A binder to this site on a bacterial 4-oxalocrotonate tautomerase-like domain-containing protein faces mixed chemistry. A helix presents small alanines and valine among charged side chains, then runs into a glycine-rich loop, so a nanobody has to cover nonpolar surface without stranding the neighbouring charges. All structures and binding effects here were model predictions, not experimental findings.

Target: MPHIVVKLYPGKSAEQKAELTDAIVRAVTGILGSGPQAVSVAFEEVPSDAWTEQVFKPDILDKWDTLTKEPGYGPRP

Starting nanobody: QVQLQESGGGLVQAGGSLRLSCAASGSTSRIVWYGWYRQAPGKEREFVAGIFDNGIIGYADSVKGRFTISRDNAKNTVYLQMNSLKPEDTAVYYCAVAELTRSFGDPVRVIYTMYWGQGTQVTVSS

Computed backbone of the complex, before any changes:
């Protein structure tokens, strides 16, 4: 039962988020082998001035070994 | 709404092949996904294979390389070609489809609504 959380800056439209949700559901079901009911998607909007403390440090820098694709920005561990 | 009719089930010896068909009728314009599930006695229903309207295909690990899903867009019909059948494939096979809609009160929200067929029995003898 995959659950996907997208963390991003605020400001994207409802249509953009719905389109991204559908694309995520399609990719997950196709690659991981499930039906669409197995997948849930949520958005967490984080302001740019909080990004470093709320996302980059705890989720990216502190968990570097879990990344399957690295950011092209910010310091390395 | 959507009515589904499966066909092609039956009895086959291990190592044999069957082809299942599922035809969708009714209000089919919002269907974005066709799939197959199966349920063996005493077990939960499990995903087998699925195909999206843009051609993305997914398989359960247990059937990869043996089963092939395909779709005939002109007939609103999905097929499951089952090769190298094993006794463990014995189950009732259900066709399913998903309609895609948007929530009226929360337009960011994408809703997949599932419709199910009545099922077709597949029995693989040793």
């Amino acid at each position: 039962m995959p659950h996907i959380v997208v963390k991003l800056y605020p400001g994207k439209s409802a249509e953009q988020k719905a389109e991204l949700t559908d694309a995520i559901v399609r990719a997950v079901t196709g690659i991981l082998g499930s039906g669409p009911q197995a997948v849930s998607v949520a958005f967490e909007e984080v302001p740019s001035d909080a990004w470093t403390e709320q996302v980059f440090k705890p989720d990216i820098l502190d968990k570097w070994d879990t990344l399957t694709k690295e950011p092209g920005y910010g310091p390395r561990p | 709404q959507v009515q589904l009719q499966e066909s092609g089930g039956g009895l086959v010896q291990a190592g044999g092949s069957l082809r299942l068909s599922c035809a969708a009728s009714g209000s089919t314009s919002r269907i974005v996904w066709y799939g197959w599930y199966r349920q063996a006695p005493g077990k939960e229903r499990e995903f087998v294979a699925g195909i999206f309207d843009n051609g993305i295909i997914g398989y359960a690990d247990s059937v990869k390389g043996r089963f092939t899903i395909s779709r005939d867009n002109a007939k609103n019909t999905v097929y499951l070609q089952m090769n190298s059948l094993k006794p463990e494939d014995t189950a009732v096979y259900y066709c399913a489809v998903a309609e895609l809609t948007r929530s009226f009160g929360d337009p960011v929200r994408v809703i997949y609504t599932m419709y199910w067929g009545q099922g077709t029995q597949v029995t693989v003898s040793s």

Numbering is sequential along each chain, not by an antibody scheme. Replacements were always in the nanobody, and each mutant was built on and compared with the best design so far.

## Mutant 1

The replacements were F to L at position 52 (CDR2), R to W at 102 and V to A at 108 (both CDR3). F52 had rested on target R26 and T29, R102 had salt-bridged target E15 and touched A18, and V108 had covered target A14 and K17. My guess from the predictions was that these greatly weakened binding. No reliable pose emerged, perhaps because three contacts were disturbed together.

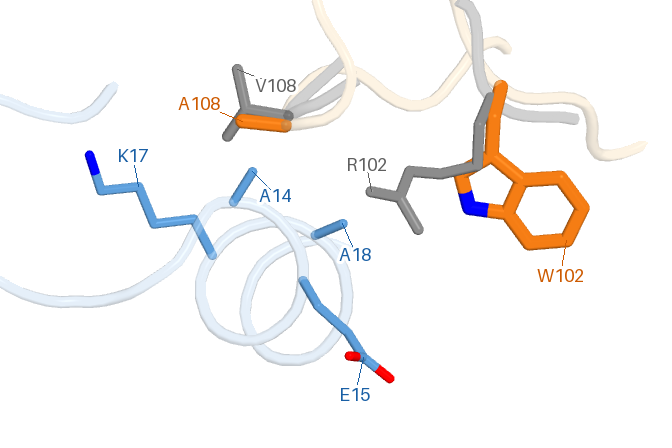
V to A at 108 and R to W at 102 near target A14, E15, K17 and A18, with old side chains gray, new ones orange and target residues blue. Dashes in these pictures mark polar contacts in a single prediction; some don't hold up in repeat predictions, and the text doesn't count them.

## Mutant 2

This mutant had G to E at position 58 (CDR2), which had grazed target T29 and G30, and V to L at 110 (CDR3), which had sat against target A18 and T21. The predicted outcome was a large loss of binding. The pose became uncertain; either larger side chain might have crowded the helix.

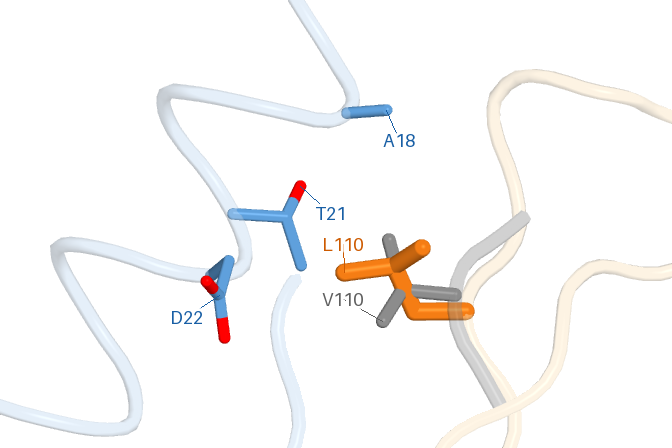
V to L at 110 near target A18, T21 and D22.

## Mutant 3

Here V to T at position 32 (CDR1) joined I to M at 56 (CDR2) and Y to A at 112 (CDR3). V32 and I56 had brushed target R26, while Y112 had hydrogen-bonded to target D22 and covered V25 and P36. Predicted affinity declined sharply, with no dependable pose. Losing the tyrosine's ring and hydroxyl seemed the likeliest cause.

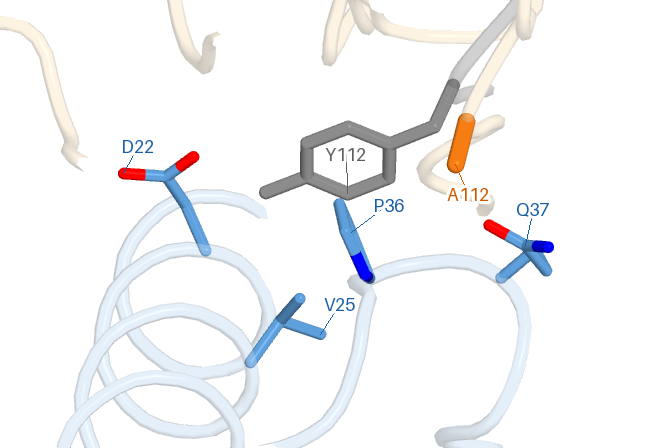
Y to A at 112 near target D22, V25, P36 and Q37.

## Mutant 4

R to Y at position 102 and Y to M at 112 replaced the partners of target E15 and D22, respectively. I read the prediction as weaker binding. The model could not place the nanobody confidently. Methionine offers neither a flat ring nor a hydroxyl, which may have mattered.

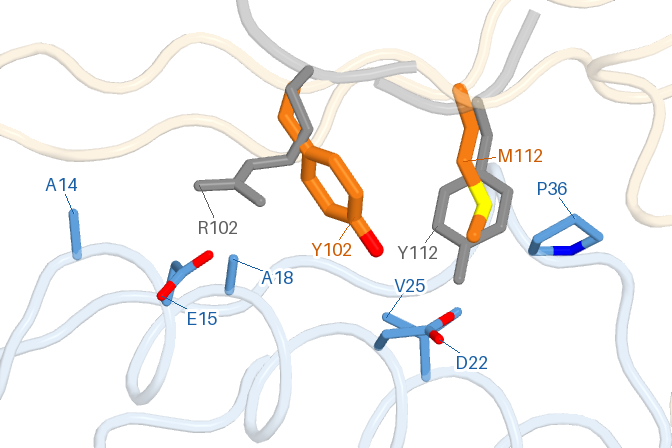
Y to M at 112 and R to Y at 102 near target A14, E15, A18, D22, V25 and P36.

## Mutant 5

R to S at position 30 (CDR1) altered a residue without lasting target contact, and R to I at 102 altered the one paired with target E15. The computed outcome was a gain in binding, making this the best design so far.

I102 kept contact with target A18 but had no salt bridge. Nanobody F104 settled onto target A14 and E15, while P107 left target A14 and V108 left target K17. Isoleucine plausibly suited the alanine surface and let CDR3 rearrange, though the serine's contribution was not separated.

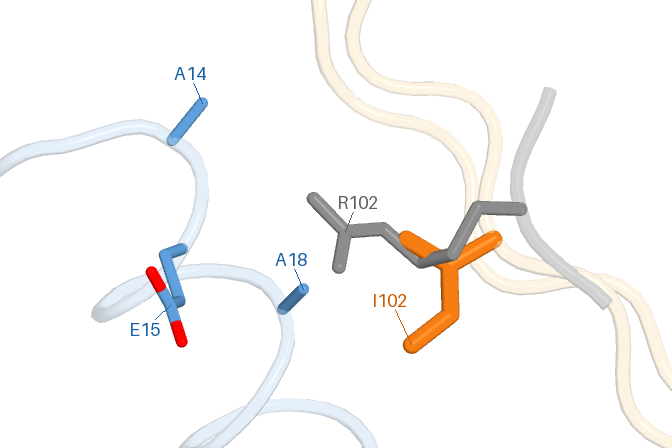
R to I at 102 near target A14, E15 and A18.

## Mutant 6

The replacements were F to K at position 52, I to T at 57 (CDR2) and Y to S at 112. F52 had leaned on target R26, I57 had skimmed target G30, and Y112 had contacted target D22, V25, P36 and, through a backbone hydrogen bond, Q37. Modelled affinity dropped steeply, leaving no trustworthy pose. Lysine may have repelled target R26, and serine was probably too short to replace tyrosine.

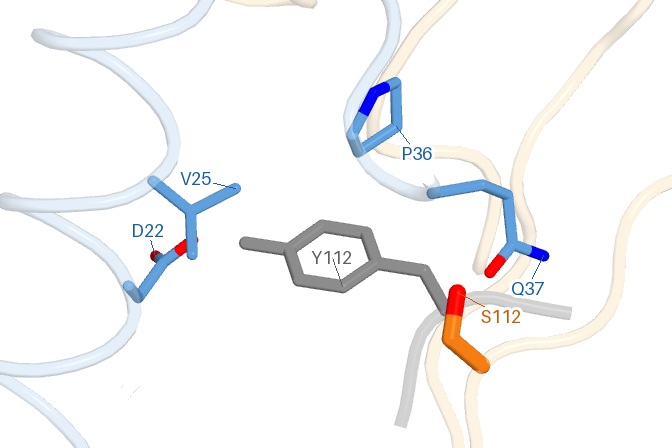
Y to S at 112, laid onto the earlier design's pose, near target D22, V25, P36 and Q37.

## Mutant 7

G to M at position 58, beside target T29 and G30, came with F to L at 104 (CDR3), which had covered target A14 and E15. My guess from the model was much weaker binding. No clear pose formed, and both crowding at 58 and losing the ring at 104 were plausible reasons.

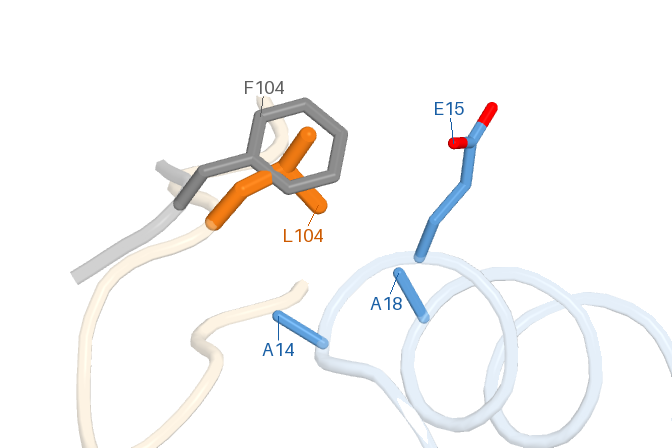
F to L at 104 near target A14, E15 and A18.

## Mutant 8

The same positions, facing those same patches, received G to I at 58 and F to A at 104. The outcome was a large predicted loss of binding, again without a settled pose. Branched isoleucine might not have fitted where glycine did, and alanine would have covered little of the helix.

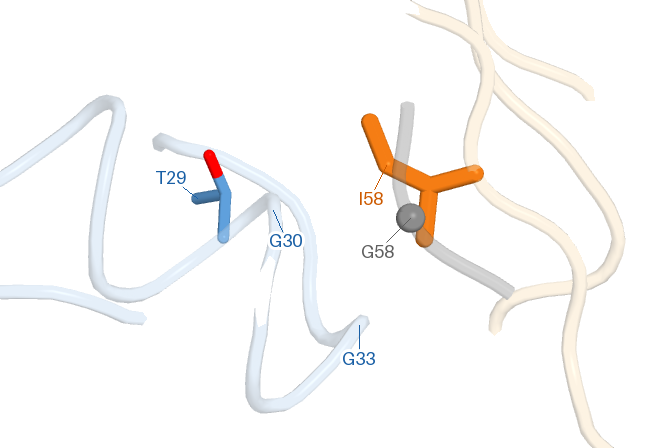
G to I at 58 near target T29, G30 and G33.

## Mutant 9

This mutant carried F to W at position 52, which had rested on target R26, plus D to G at 106 and I to T at 111, CDR3 positions without persistent contacts. Predicted affinity improved greatly, and it became the best design so far.

W52 spanned target V25, R26 and P36 and hydrogen-bonded to T29. Nanobody V108 also gained contact with target K17 and A18. The broad indole, with its NH donor, seemed well matched to this partly polar patch. G106 and T111 stayed off the target but might have helped shape CDR3, so tryptophan could not take sole credit.

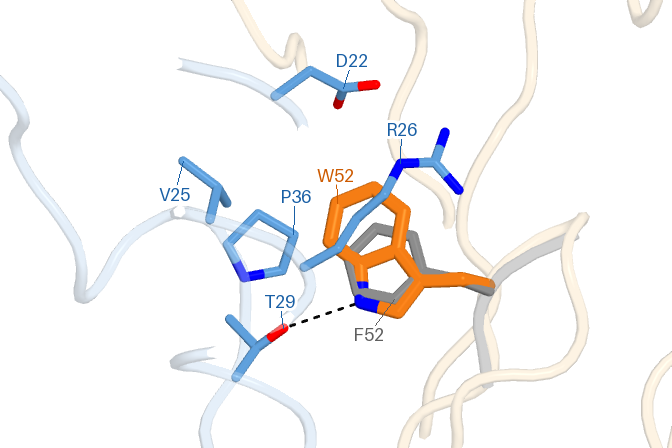
F to W at 52 near target D22, V25, R26, T29 and P36.

## Mutant 10

S to R at position 30 and I to R at 102 restored the starting residues, alongside A to T at 98 (CDR3). S30 had lacked stable contacts, I102 had touched target A18, and A98 had grazed target P36. I took the prediction to mean much weaker binding.

R102 touched target A18 without regaining its salt bridge, T98 only skimmed target P36 and Q37, and V108 lost target K17. An unpaired charge against alanine may have been costly.

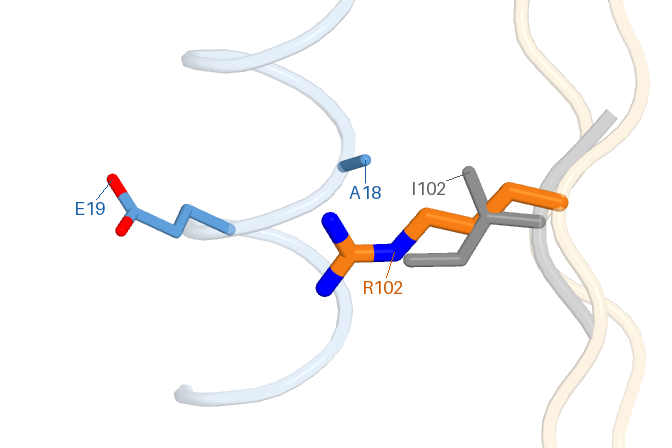
I to R at 102 near target A18 and E19.

## Mutant 11

D to S at position 53 (CDR2) replaced the salt-bridge partner of target R26, and V to T at 108 replaced a contact with target A14, K17 and A18. The modelled outcome was a loss of binding. S53 hardly reached target R26, and T108 kept only target A18. Both the missing charge and a hydroxyl on nonpolar surface probably hurt.

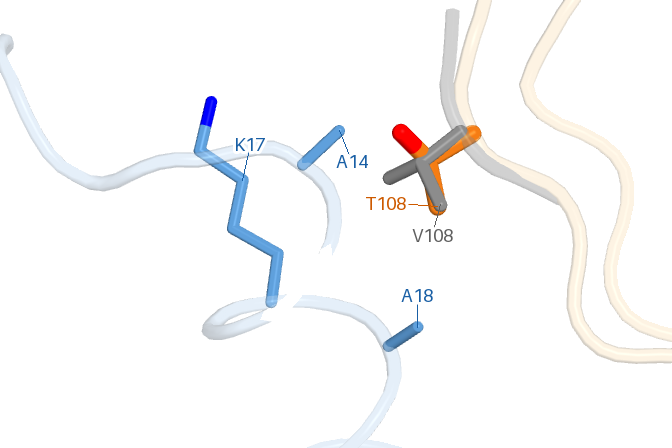
V to T at 108 near target A14, K17 and A18.

## Mutant 12

The replacements were W to S at position 33 (CDR1), I to T at 56 and F to Y at 104. These had lain against target G35 and P36, R26, and A14 and E15, respectively. Computed affinity declined sharply. S33 lost contact and T56 only brushed target R26 and G30, while Y104 kept its partners, so lost packing at 33 and 56 looked responsible.

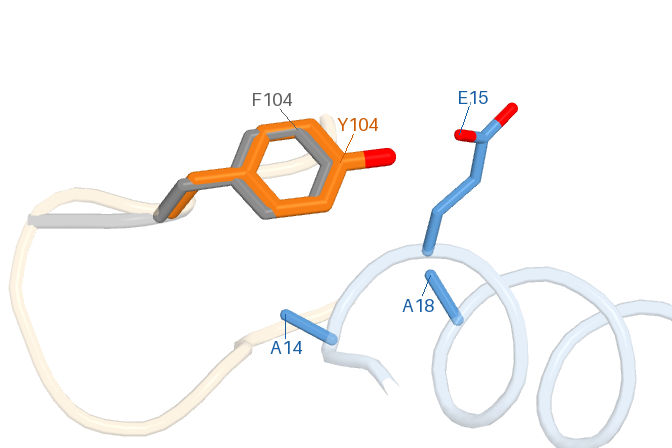
F to Y at 104 near target A14, E15 and A18.

## Mutant 13

V to T at position 32, D to N at 53 and N to Q at 54 (CDR2) all surrounded target R26, which the old residues had grazed, salt-bridged and hydrogen-bonded, respectively. My guess from the model was greatly weakened binding. T32 and Q54 hydrogen-bonded to that arginine, but N53 lost contact. Neutral hydrogen bonds apparently could not replace the charge pair.

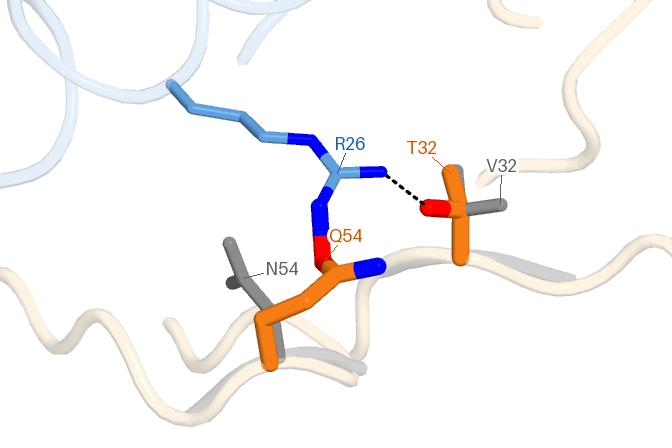
N to Q at 54 and V to T at 32 near target R26.

## Mutant 14

I to L at position 56 and I to V at 57, beside target R26 and G30 respectively, accompanied V to Y at 110, which had covered target A18 and T21. The predicted outcome was a large loss of binding.

L56 and V57 kept their contacts. Y110 added target D22 and a hydrogen bond to the A18 backbone, but nanobody I102, F104 and V108 lost target A18, A14 and K17, respectively. The bulky ring probably displaced its neighbours.

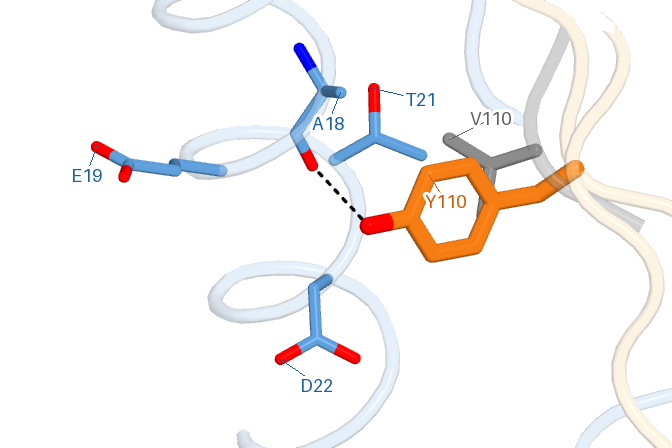
V to Y at 110 near target A18, E19, T21 and D22.

## Mutant 15

This mutant had D to E at position 53, I to A at 57 and Y to F at 112. The old residues had paired with target R26, skimmed G30 and hydrogen-bonded to D22, respectively. Predicted affinity fell steeply. E53 kept the salt bridge, A57 still skimmed target G30, and F112 kept everything except the bond to target D22. That made the missing hydroxyl the leading suspect.

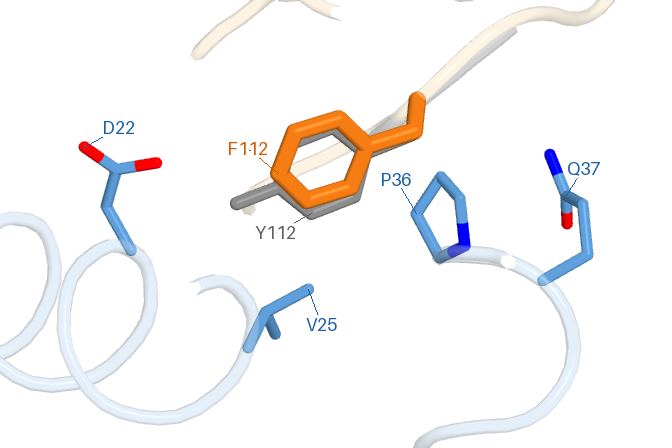
Y to F at 112 near target D22, V25, P36 and Q37.

## Mutant 16

G to R at position 58, next to target T29 and G30, was combined with Y to F at 112, the partner of target D22. I read the prediction as much weaker binding, with no credible pose. Since F112 had allowed a pose in mutant 15, suspicion fell on bulk at 58.

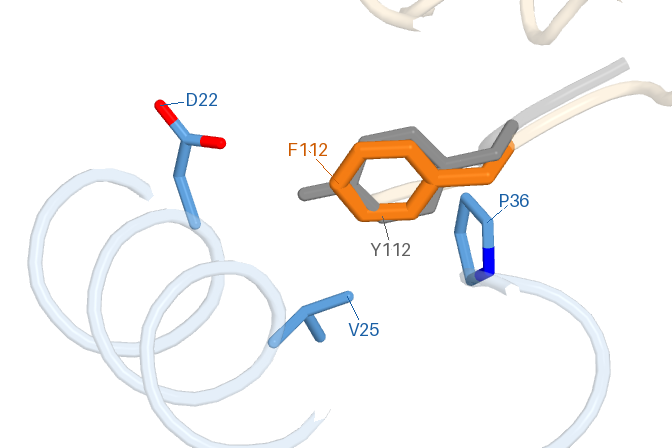
Y to F at 112 near target D22, V25 and P36.

## Mutant 17

W to Y at position 52 changed the ring spanning target V25, R26, T29 and P36, and V to Q at 110 changed the contact with target A18 and T21. The computed outcome was a large loss of binding.

Y52 kept target R26 and the T29 hydrogen bond but missed V25 and P36. Q110 touched target T21 and bonded to the A18 backbone, while nanobody I102, V108 and Y112 lost target A18, K17 and D22, respectively. A smaller ring and a longer polar side chain probably both loosened the fit.

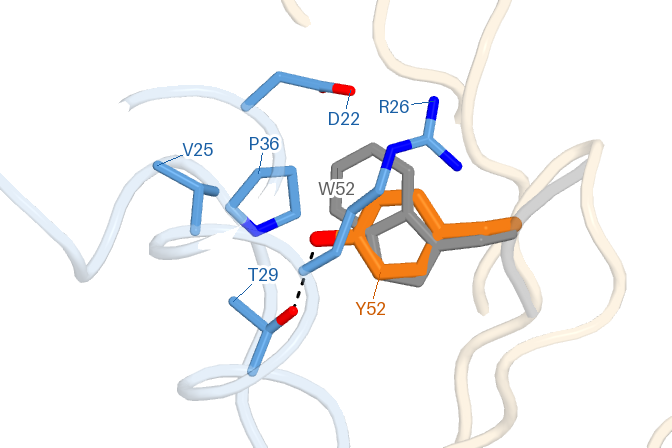
W to Y at 52 near target D22, V25, R26, T29 and P36.

## Mutant 18

W to L at position 52 and I to A at 56 replaced two residues lying against target R26. Modelled affinity declined sharply, and no convincing pose remained. The smaller side chains probably left that stretch of helix poorly covered.

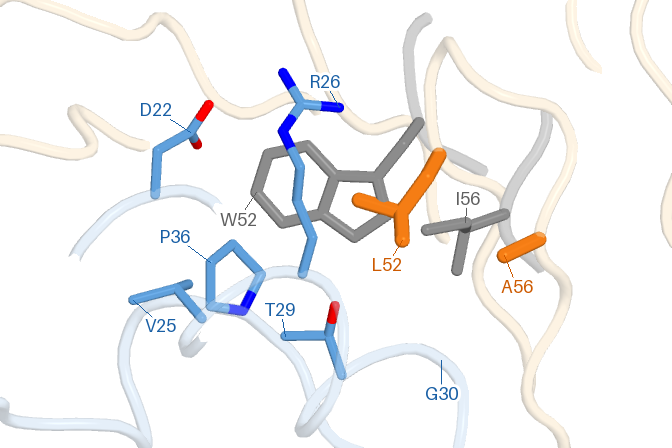
W to L at 52 and I to A at 56 near target D22, V25, R26, T29, G30 and P36.

## What the predictions favored

The best overall was mutant 9, carrying S30, W52, I102, G106 and T111. It was predicted to bind far better than the start, with moderate confidence in its interface.

Final nanobody: QVQLQESGGGLVQAGGSLRLSCAASGSTSSIVWYGWYRQAPGKEREFVAGIWDNGIIGYADSVKGRFTISRDNAKNTVYLQMNSLKPEDTAVYYCAVAELTISFGGPVRVTYTMYWGQGTQVTVSS

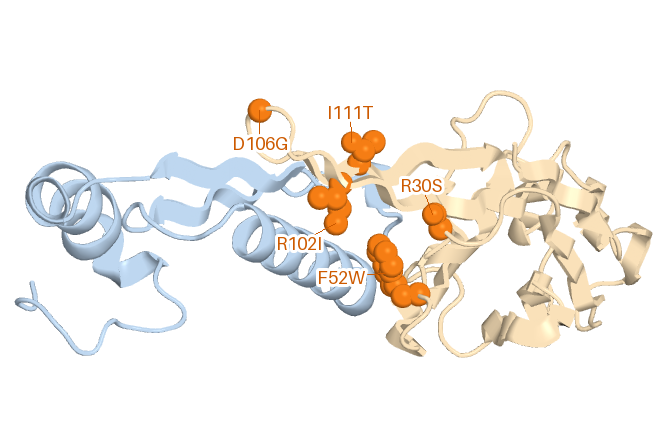
The final complex, with the target pale blue, the binder pale orange and side chains differing from the start as orange spheres.

Because replacements always came in groups, individual preferences remained inferences. The predictions favored nonpolar CDR3 side chains along the target's A14 to T21 stretch: isoleucine at 102, an aromatic at 104 and compact valines at 108 and 110. Further along, they favored tryptophan at 52 over target V25, T29 and P36, tyrosine at 112 with its hydroxyl on target D22, and aspartate at 53 against target R26, supported by N54 and I56. Nanobody W33 and framework F47 covered the target's glycine-rich loop, and M114 met target Q37, though 47 and 114 were never varied.

The changes to avoid were bulk in place of glycine at 58, larger residues at 110, arginine at 102, loss of the charge at 53, and smaller side chains at 33, 52 or 112. New hydrogen bonds did not compensate when existing packing or the salt bridge was lost.